Q: What surface does this minibinder cover on its target, a DUF3347 domain-containing protein from Cytophagales?

The target sequence is MKKLIALLGLTLILTSCGSGAKETKQETATESANPVESYLAIKDALVKTDAAEASKAAKAFLKSNSNQKLDSSLETIANTSDVKIQRQAFETLSMEMYEVVKANNNETPLYKQYCPMAFNNQGAYWLAAEEEVNNPYFGDLMLHCGSVEEVIQ

The starting binder is SEIARIKRKYREAGRRQWQRYMRKRRRILARAGELSREELEEELRELREEAFNNVMEDEDKMLAQIAALQ

Predicted structure:
């Protein structure tokens, strides 16, 4: 290690930052029209009970969205600051997105999750990229309410 | 920030409500052999309704506290 070589040759490995340099391009993936990633941004905002962030994420999704069936739900989420209204529209969006992802081949699994308590025991679904239940209809008030009902791949 | 503190307070309350719900649910299921299918579903439904109402009341309180800071 006093060989300083470690510093040199091995910090060249730090040029693995080459991969990192590409993240800037990926961070602007909104123009890539990845509907799953856009959907998950809304979900994550609702998990935090952050109506402003949910609205912002829905507006971003609308800009890149090519599937007109999603427009009504997205517009509802985008155009209010009321998290309860956003969550009602988000359940509809979740069911619409489920049909979208079922129709496509997914490189990584998605998890269809369900909480029987949502909307006064009506029950509600959502999609997540992780198995851990983080409930977007309750957020921190009942974060782990739910179970994985289907793995979509 | 104060908003973050309020959210943490209600996250902790929510965790406790979830644990209580699960405990009550286990007690109902332990008596399932004494109940008809309809009676069991009704008890589980009433438990979910109680839990939902408590959580919605807490959410309203949390949002009101956050709004008062703004």
């Amino acid at each position: 290690m006093k060989k300083l070589i470690a510093l040199l040759g091995l910090t060249l490995i730090l040029t693995s930052c080459g991969s990192g340099a590409k993240e800037t391009k990926q961070e602007t993936a909104t123009e890539s029209a990845n509907p799953v990633e856009s959907y998950l941004a809304i979900k994550d905002a609702l998990v935090k009970t952050d109506a402003a962030e949910a609205s912002k994420a829905a507006k971003a999704f609308l800009k890149s969205n090519s599937n007109q069936k999603l427009d009504s739900s997205l517009e509802t989420i985008a155009n209010t600051s009321d998290v309860k209204i956003q969550r009602q529209a988000f359940e509809t969006l979740s069911m619409e997105m489920y049909e979208v992802v079922k129709a496509n081949n997914n490189e990584t699994p998605l998890y269809k999750q369900y909480c029987p308590m949502a909307f006064n025991n009506q029950g509600a679904y959502w999609l997540a990229a992780e198995e851990e239940v983080n409930n977007p209809y309750f957020g921190d008030l009942m974060l782990h309410c739910g179970s994985v009902e289907e793995v979509i791949q | 920030s104060e908003i973050a503190r309020i959210k943490r307070k209600y996250r902790e309350a929510g965790r406790r409500q979830w644990q209580r719900y699960m405990r009550k649910r286990r007690r109902i299921l332990a008596r399932a052999g004494e109940l008809s299918r309809e009676e069991l579903e009704e008890e589980l439904r009433e438990l979910r309704e109680e839990a939902f109402n408590n959580v919605m009341e807490d959410e309203d309180k949390m949002l009101a506290q956050i709004a008062a800071l703004q």

A: The binder's two helices cover a patch made mostly of loops. There the target presents hydrophobic M117, F119, F138, L141 and M142 alongside polar N120, N121 and D140, while one of its helices adds the positive charges of K84 and R87. All structures and outcomes here are computed predictions about the interface, not measurements.

Q: The first candidate is F52Y, in helix 2. The phenylalanine rests against target M117, F119, N120 and F138. What does a hydroxyl do?

A: It is predicted to improve binding, and this becomes the current lead. Tyrosine gives up M117, keeps the other contacts and hydrogen-bonds to the backbone of target N120. That bond probably helps fasten the ring to the loop.

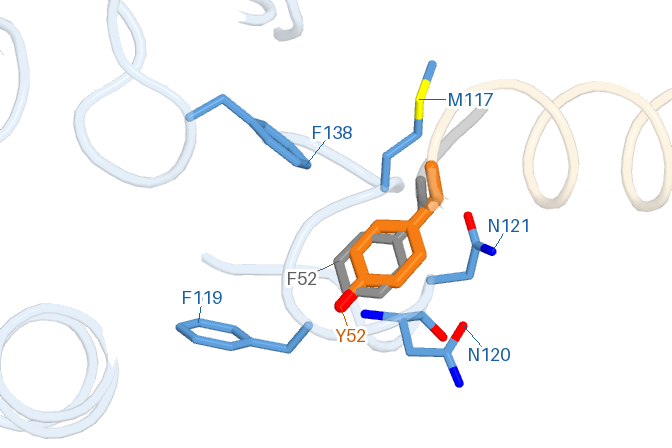
F52Y beside target M117, F119, N120 and F138, with the old side chain gray, the new one orange and target residues blue. Throughout, dashed lines are the polar contacts of just the one model drawn; the text counts only contacts that most of the models share.

Q: In helix 1, R11 lies against target D140. How does R11K fare?

A: It is favored by the calculation and joins the current lead. Lysine keeps a positive charge beside the same acidic residue, so the contacts do not explain the gain.

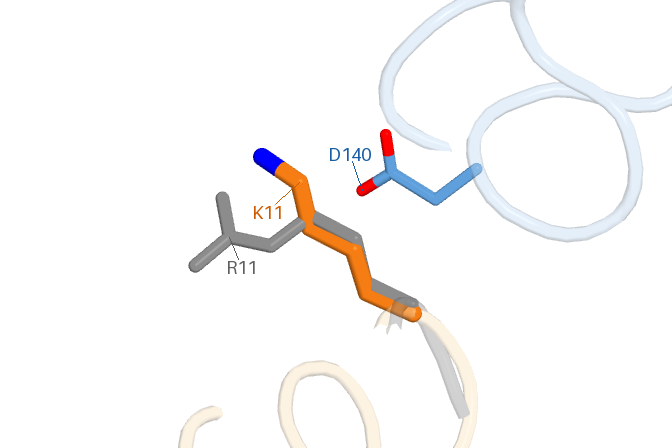
R11K next to target D140.

Q: R48, in helix 2, leans on target P116 and M117. What about R48S?

A: It is predicted to be tolerated, with no gain, so the current lead stands. Serine only grazes target M117 and N121, which suggests that arginine's packing is dispensable.

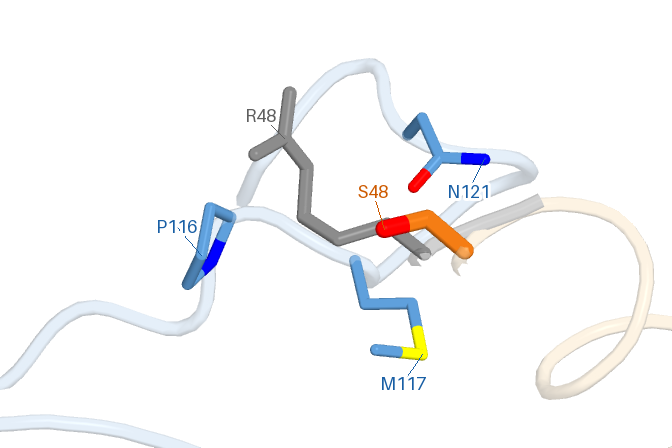
R48S with target P116, M117 and N121.

Q: Y21L replaces a helix 1 ring that touches target M117. What follows?

A: Little change is expected, and Y21 stays. Leucine also reaches M117, so an aliphatic side chain seems to serve about as well as a ring.

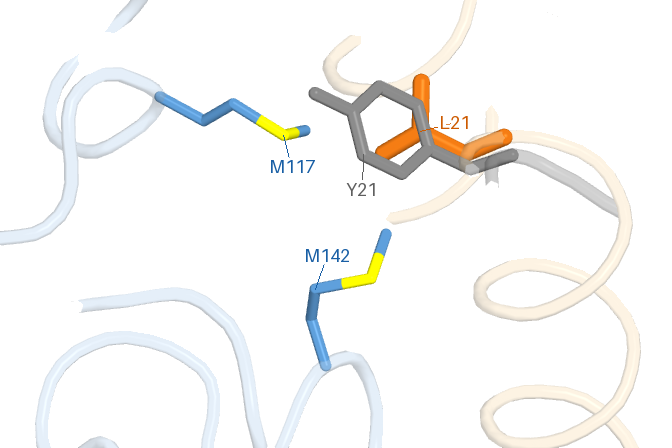
Y21L near target M117 and M142.

Q: W18M+Y52L alters both helices. W18 covers target M142, H144 and C145, while Y52 meets target F119, N120 and F138. How does the pair do?

A: It is predicted to destabilize the complex greatly and is dropped. Methionine only brushes tryptophan's partners, and leucine loses F119 and the backbone bond to N120. The smaller side chains probably cover the loops poorly, though their shares of the damage cannot be separated.

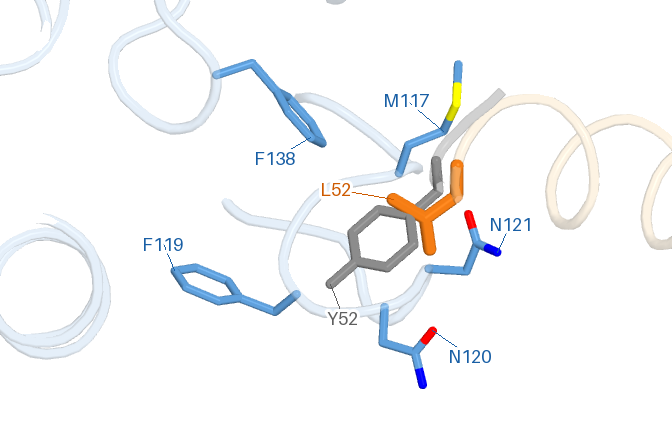
Y52L among target F119, N120 and F138.

Q: R48V returns to the arginine on target P116 and M117. What does valine do?

A: It is expected to hurt badly, so R48 remains. Valine contacts target M117 and N121 and loses P116, but serine loses P116 harmlessly. The cause may instead be valine's branching next to the backbone, which suits helices poorly and could crowd this loop.

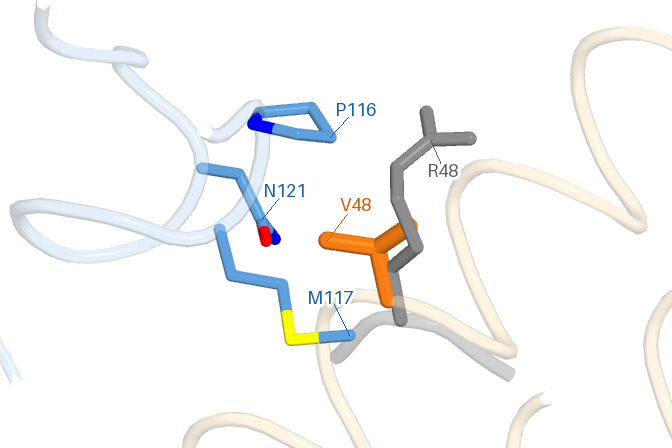
R48V facing target P116, M117 and N121.

Q: In helix 2, A51 touches target M117, and E59 lies on target L141 while forming a salt bridge with R87. What about A51L+E59V?

A: The pair is strongly disfavored by the calculation and is set aside. Leucine adds contact with target M142, while valine keeps L141 but loses the salt bridge. Crowding at 51 or a poor fit at 59 could be responsible, and this candidate cannot say which.

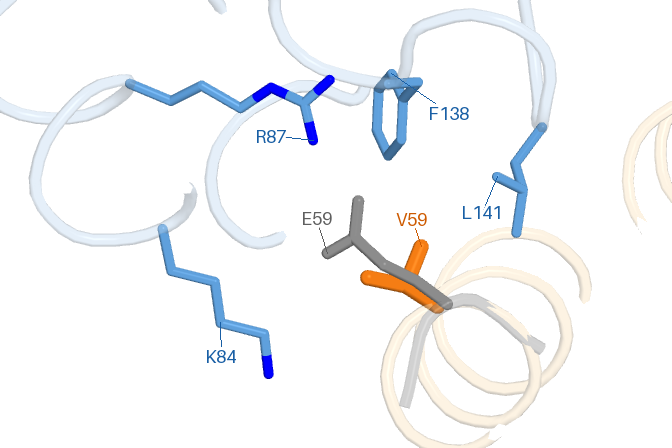
E59V with target K84, R87, F138 and L141.

Q: W18K+D60N changes the tryptophan on target M142, H144 and C145, and a helix 2 aspartate salt-bridged to target K84. What is the prediction?

A: Binding is predicted to be severely impaired, and neither substitution is kept. Lysine finds no lasting contact, asparagine holds K84 by a hydrogen bond instead, and binder R48 leaves target P116. Uncovering tryptophan's patch is a plausible cause, perhaps compounded by the lost charge pair.

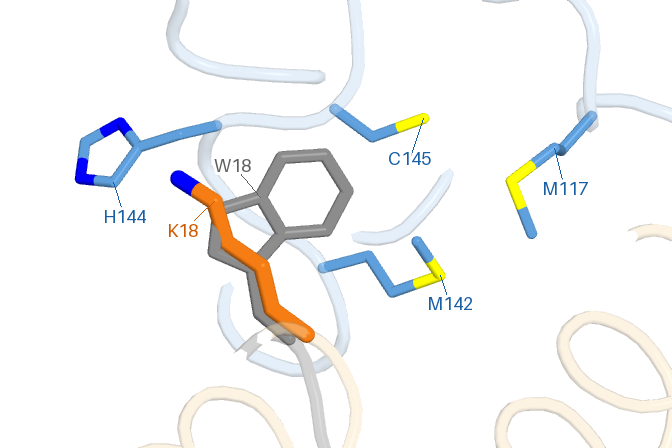
W18K beside target M142, H144 and C145.

Q: E49, in helix 2, just skims target N121. Does reversing its charge with E49K matter?

A: The calculation is about indifferent, so the current lead is unchanged. Lysine skims N121 too, apparently too lightly for charge to count. Binder M62 also loses target T49 without evident cost.

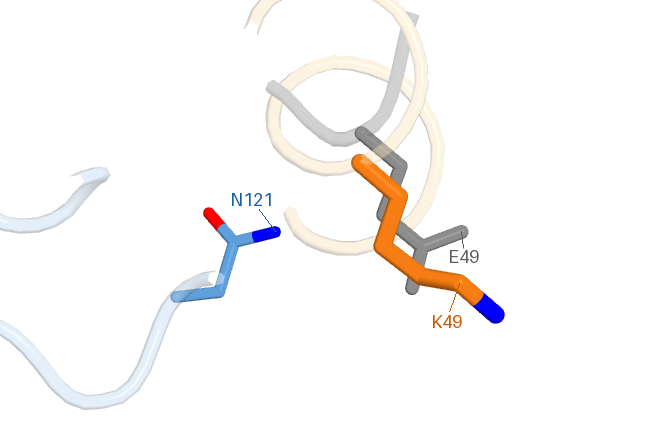
E49K next to target N121.

Q: What happens with W18A alone, at the position covering target M142, H144 and C145?

A: It is predicted to be damaging and is not adopted. Alanine hardly reaches M142, and binder R48 again loses target P116. The large ring evidently contributes, although the penalty is smaller than for either pair that replaces it.

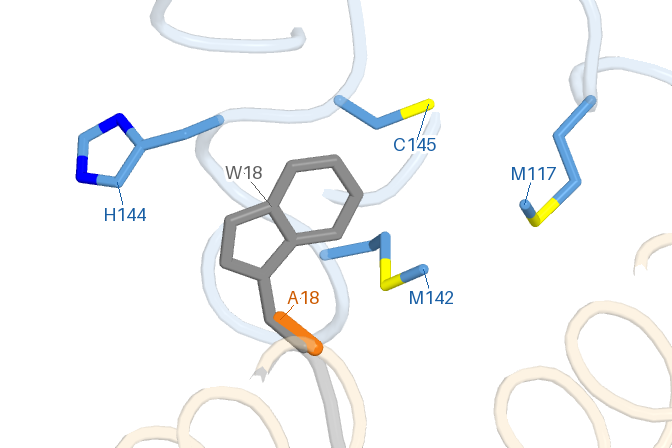
W18A with target M142, H144 and C145.

Q: Further along helix 2, M62 nestles against target T49 and L141. How does M62K fare?

A: It is predicted to destabilize the complex sharply, so methionine stays. Lysine retains only a glancing contact with L141, and a new contact between binder W18 and target M117 does not compensate. A charged tip is probably unwelcome against this hydrophobic surface.

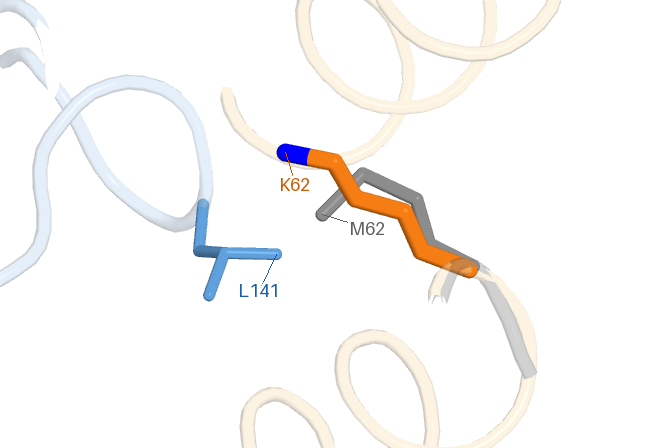
M62K near target L141, with the old binder laid onto the new pose.

Q: E49Q+V55T changes the glutamate skimming target N121 and a helix 2 valine seated on target F138, L141 and M142. What results?

A: The pair is predicted to be advantageous, and both substitutions enter the current lead. Glutamine hydrogen-bonds to target N120 and N121, while threonine, shaped much like valine, keeps the same partners. The new bonds are a likely reason, as amides can both donate and accept, but neither substitution is assessed alone.

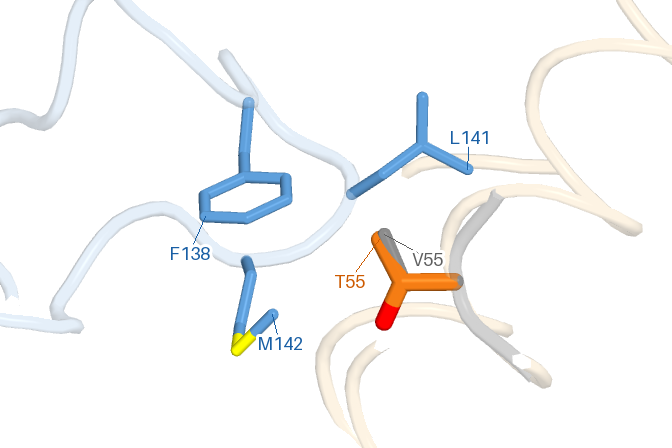
V55T against target F138, L141 and M142.

Q: What about E59I, at the glutamate that pairs with target R87 and touches L141?

A: It is predicted to be tolerated but no better, so E59 stays. Isoleucine lies against target F138 and L141, and binder L63 settles onto target V83. The added hydrophobic packing may offset the lost salt bridge.

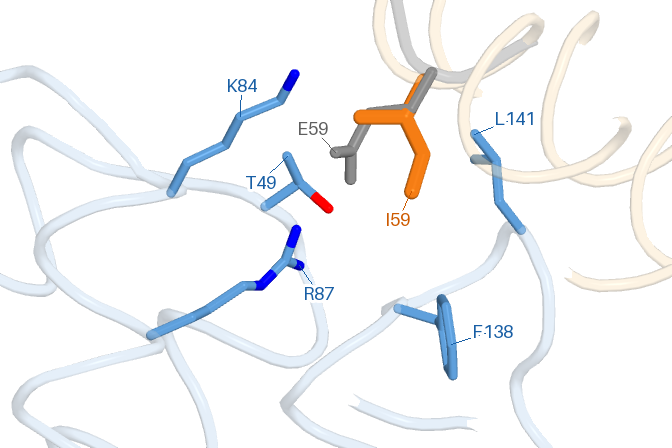
E59I among target R87, F138 and L141.

Q: In the current lead, L63 of helix 2 only brushes target T49 and V83. What does L63I do?

A: It is expected to hurt, and leucine is retained. Isoleucine makes no consistent contact with the target. Either those light touches matter or branching near the backbone suits this part of the helix less well.

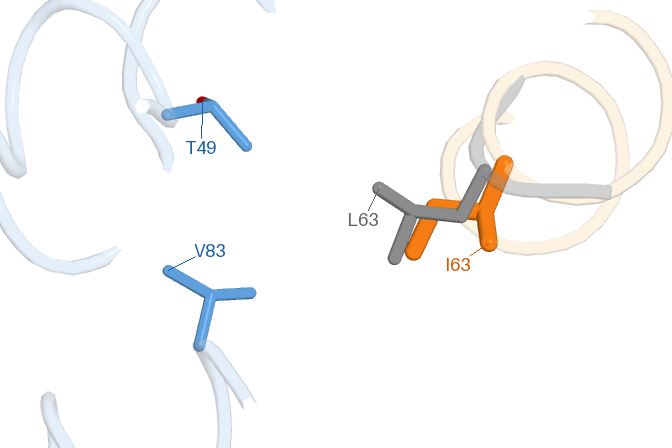
L63I near target T49 and V83.

Q: E59Y puts a ring where glutamate meets target R87 and L141. How is that received?

A: It is predicted to be highly damaging and is discarded. Tyrosine keeps L141 without the salt bridge, and the binder shifts. W18 trades target M142 for G146, Q49 loses its bond to target N120, and Y52 leaves target F119. Since isoleucine manages without the bridge, the ring's bulk is the likelier problem.

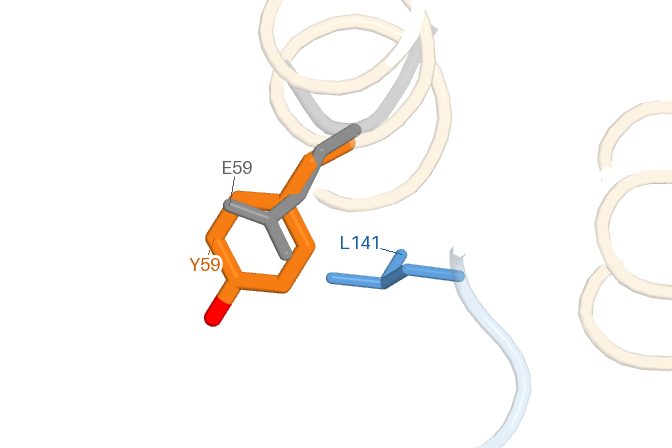
E59Y beside target L141, with the old binder laid onto the new pose.

Q: K7, in helix 1, hydrogen-bonds to the backbone of target K48. And K7R?

A: Predicted binding is essentially unchanged, so K7 stays. Arginine bonds to the backbone of both target K48 and T49. The extra bond brings no clear benefit, perhaps because water competes for it.

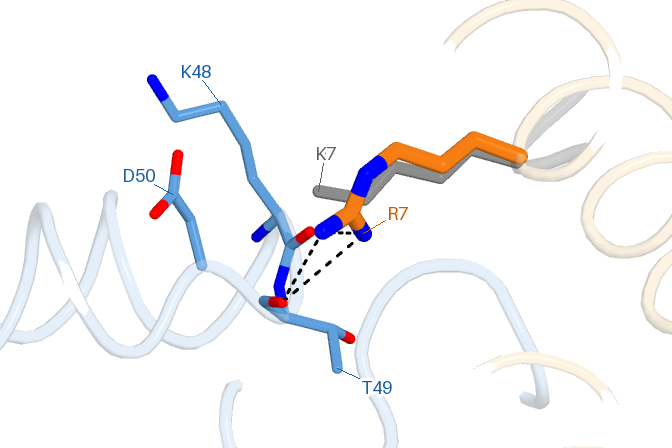
K7R with target K48, T49 and D50.

Q: Q17E+E59I combines a helix 1 position that has no stable target contact with the glutamate on target R87 and L141. What comes of it?

A: The calculation rates it about level with the current lead, which stands. E17 stays clear of the target, I59 again meets target F138 and L141, and binder L63 gains target V83. This mirrors E59I alone, suggesting that Q17E adds little.

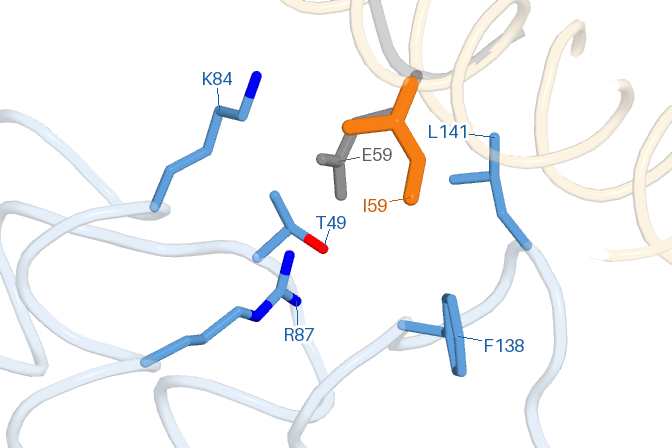
E59I, from Q17E+E59I, with target R87, F138 and L141.

Q: Y10, in helix 1, rests on target L141. What does Y10F do?

A: It is expected to neither help nor hurt, and Y10 is kept. Phenylalanine makes the same contact, so the hydroxyl appears unnecessary.

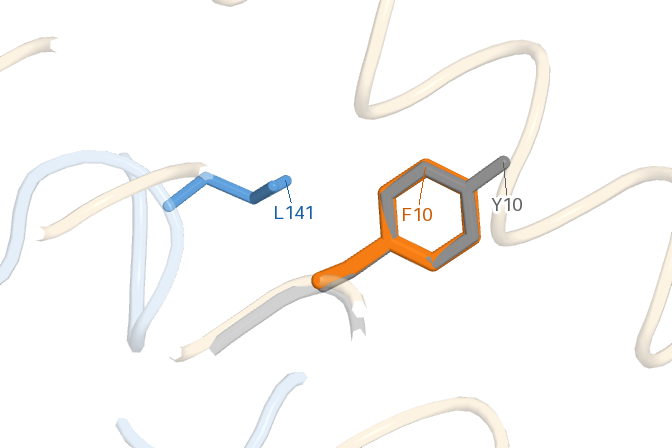
Y10F against target L141.

Q: Which design comes out best overall?

A: The one carrying F52Y+R11K+E49Q+V55T. The calculation strongly favors it over the start, and its interface is predicted with confidence.

Its sequence is SEIARIKRKYKEAGRRQWQRYMRKRRRILARAGELSREELEEELRELRQEAYNNTMEDEDKMLAQIAALQ

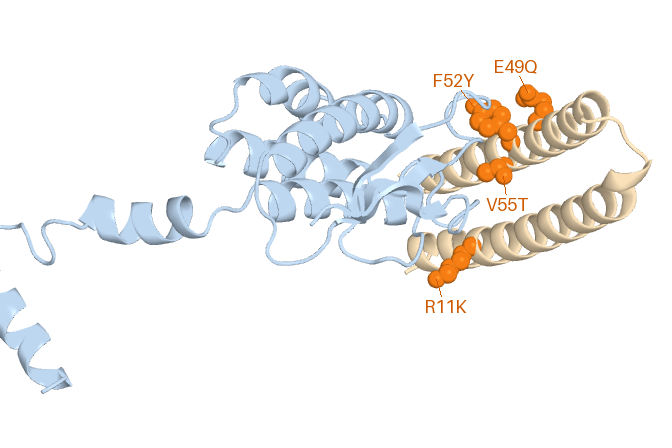
The final complex, with the target pale blue, the binder pale orange and side chains that differ from the start as orange spheres.

Q: What does this target want from a binder?

A: The predictions favor broad packing across the target's hydrophobic loops, with hydrogen bonds alongside. On the binder, that means tryptophan at 18 over target M142, H144 and C145, methionine at 62 against target L141, and tyrosine at 52, which lies on target F119 and F138 and bonds to the N120 backbone. They also favor lysine over arginine at 11, leucine over isoleucine at 63, and glutamine at 49 together with threonine at 55.

There is more latitude elsewhere. Binder position 7 accepts arginine, 10 phenylalanine, 21 leucine and 48 serine, while 59 can use either glutamate's salt bridge or isoleucine's packing.

The predictions argue against removing the ring at 18, and against lysine at 62, valine at 48, tyrosine at 59 and the combination A51L+E59V. Hydrophobicity alone does not appear to be enough, as each side chain also needs a shape that fits its place on the target.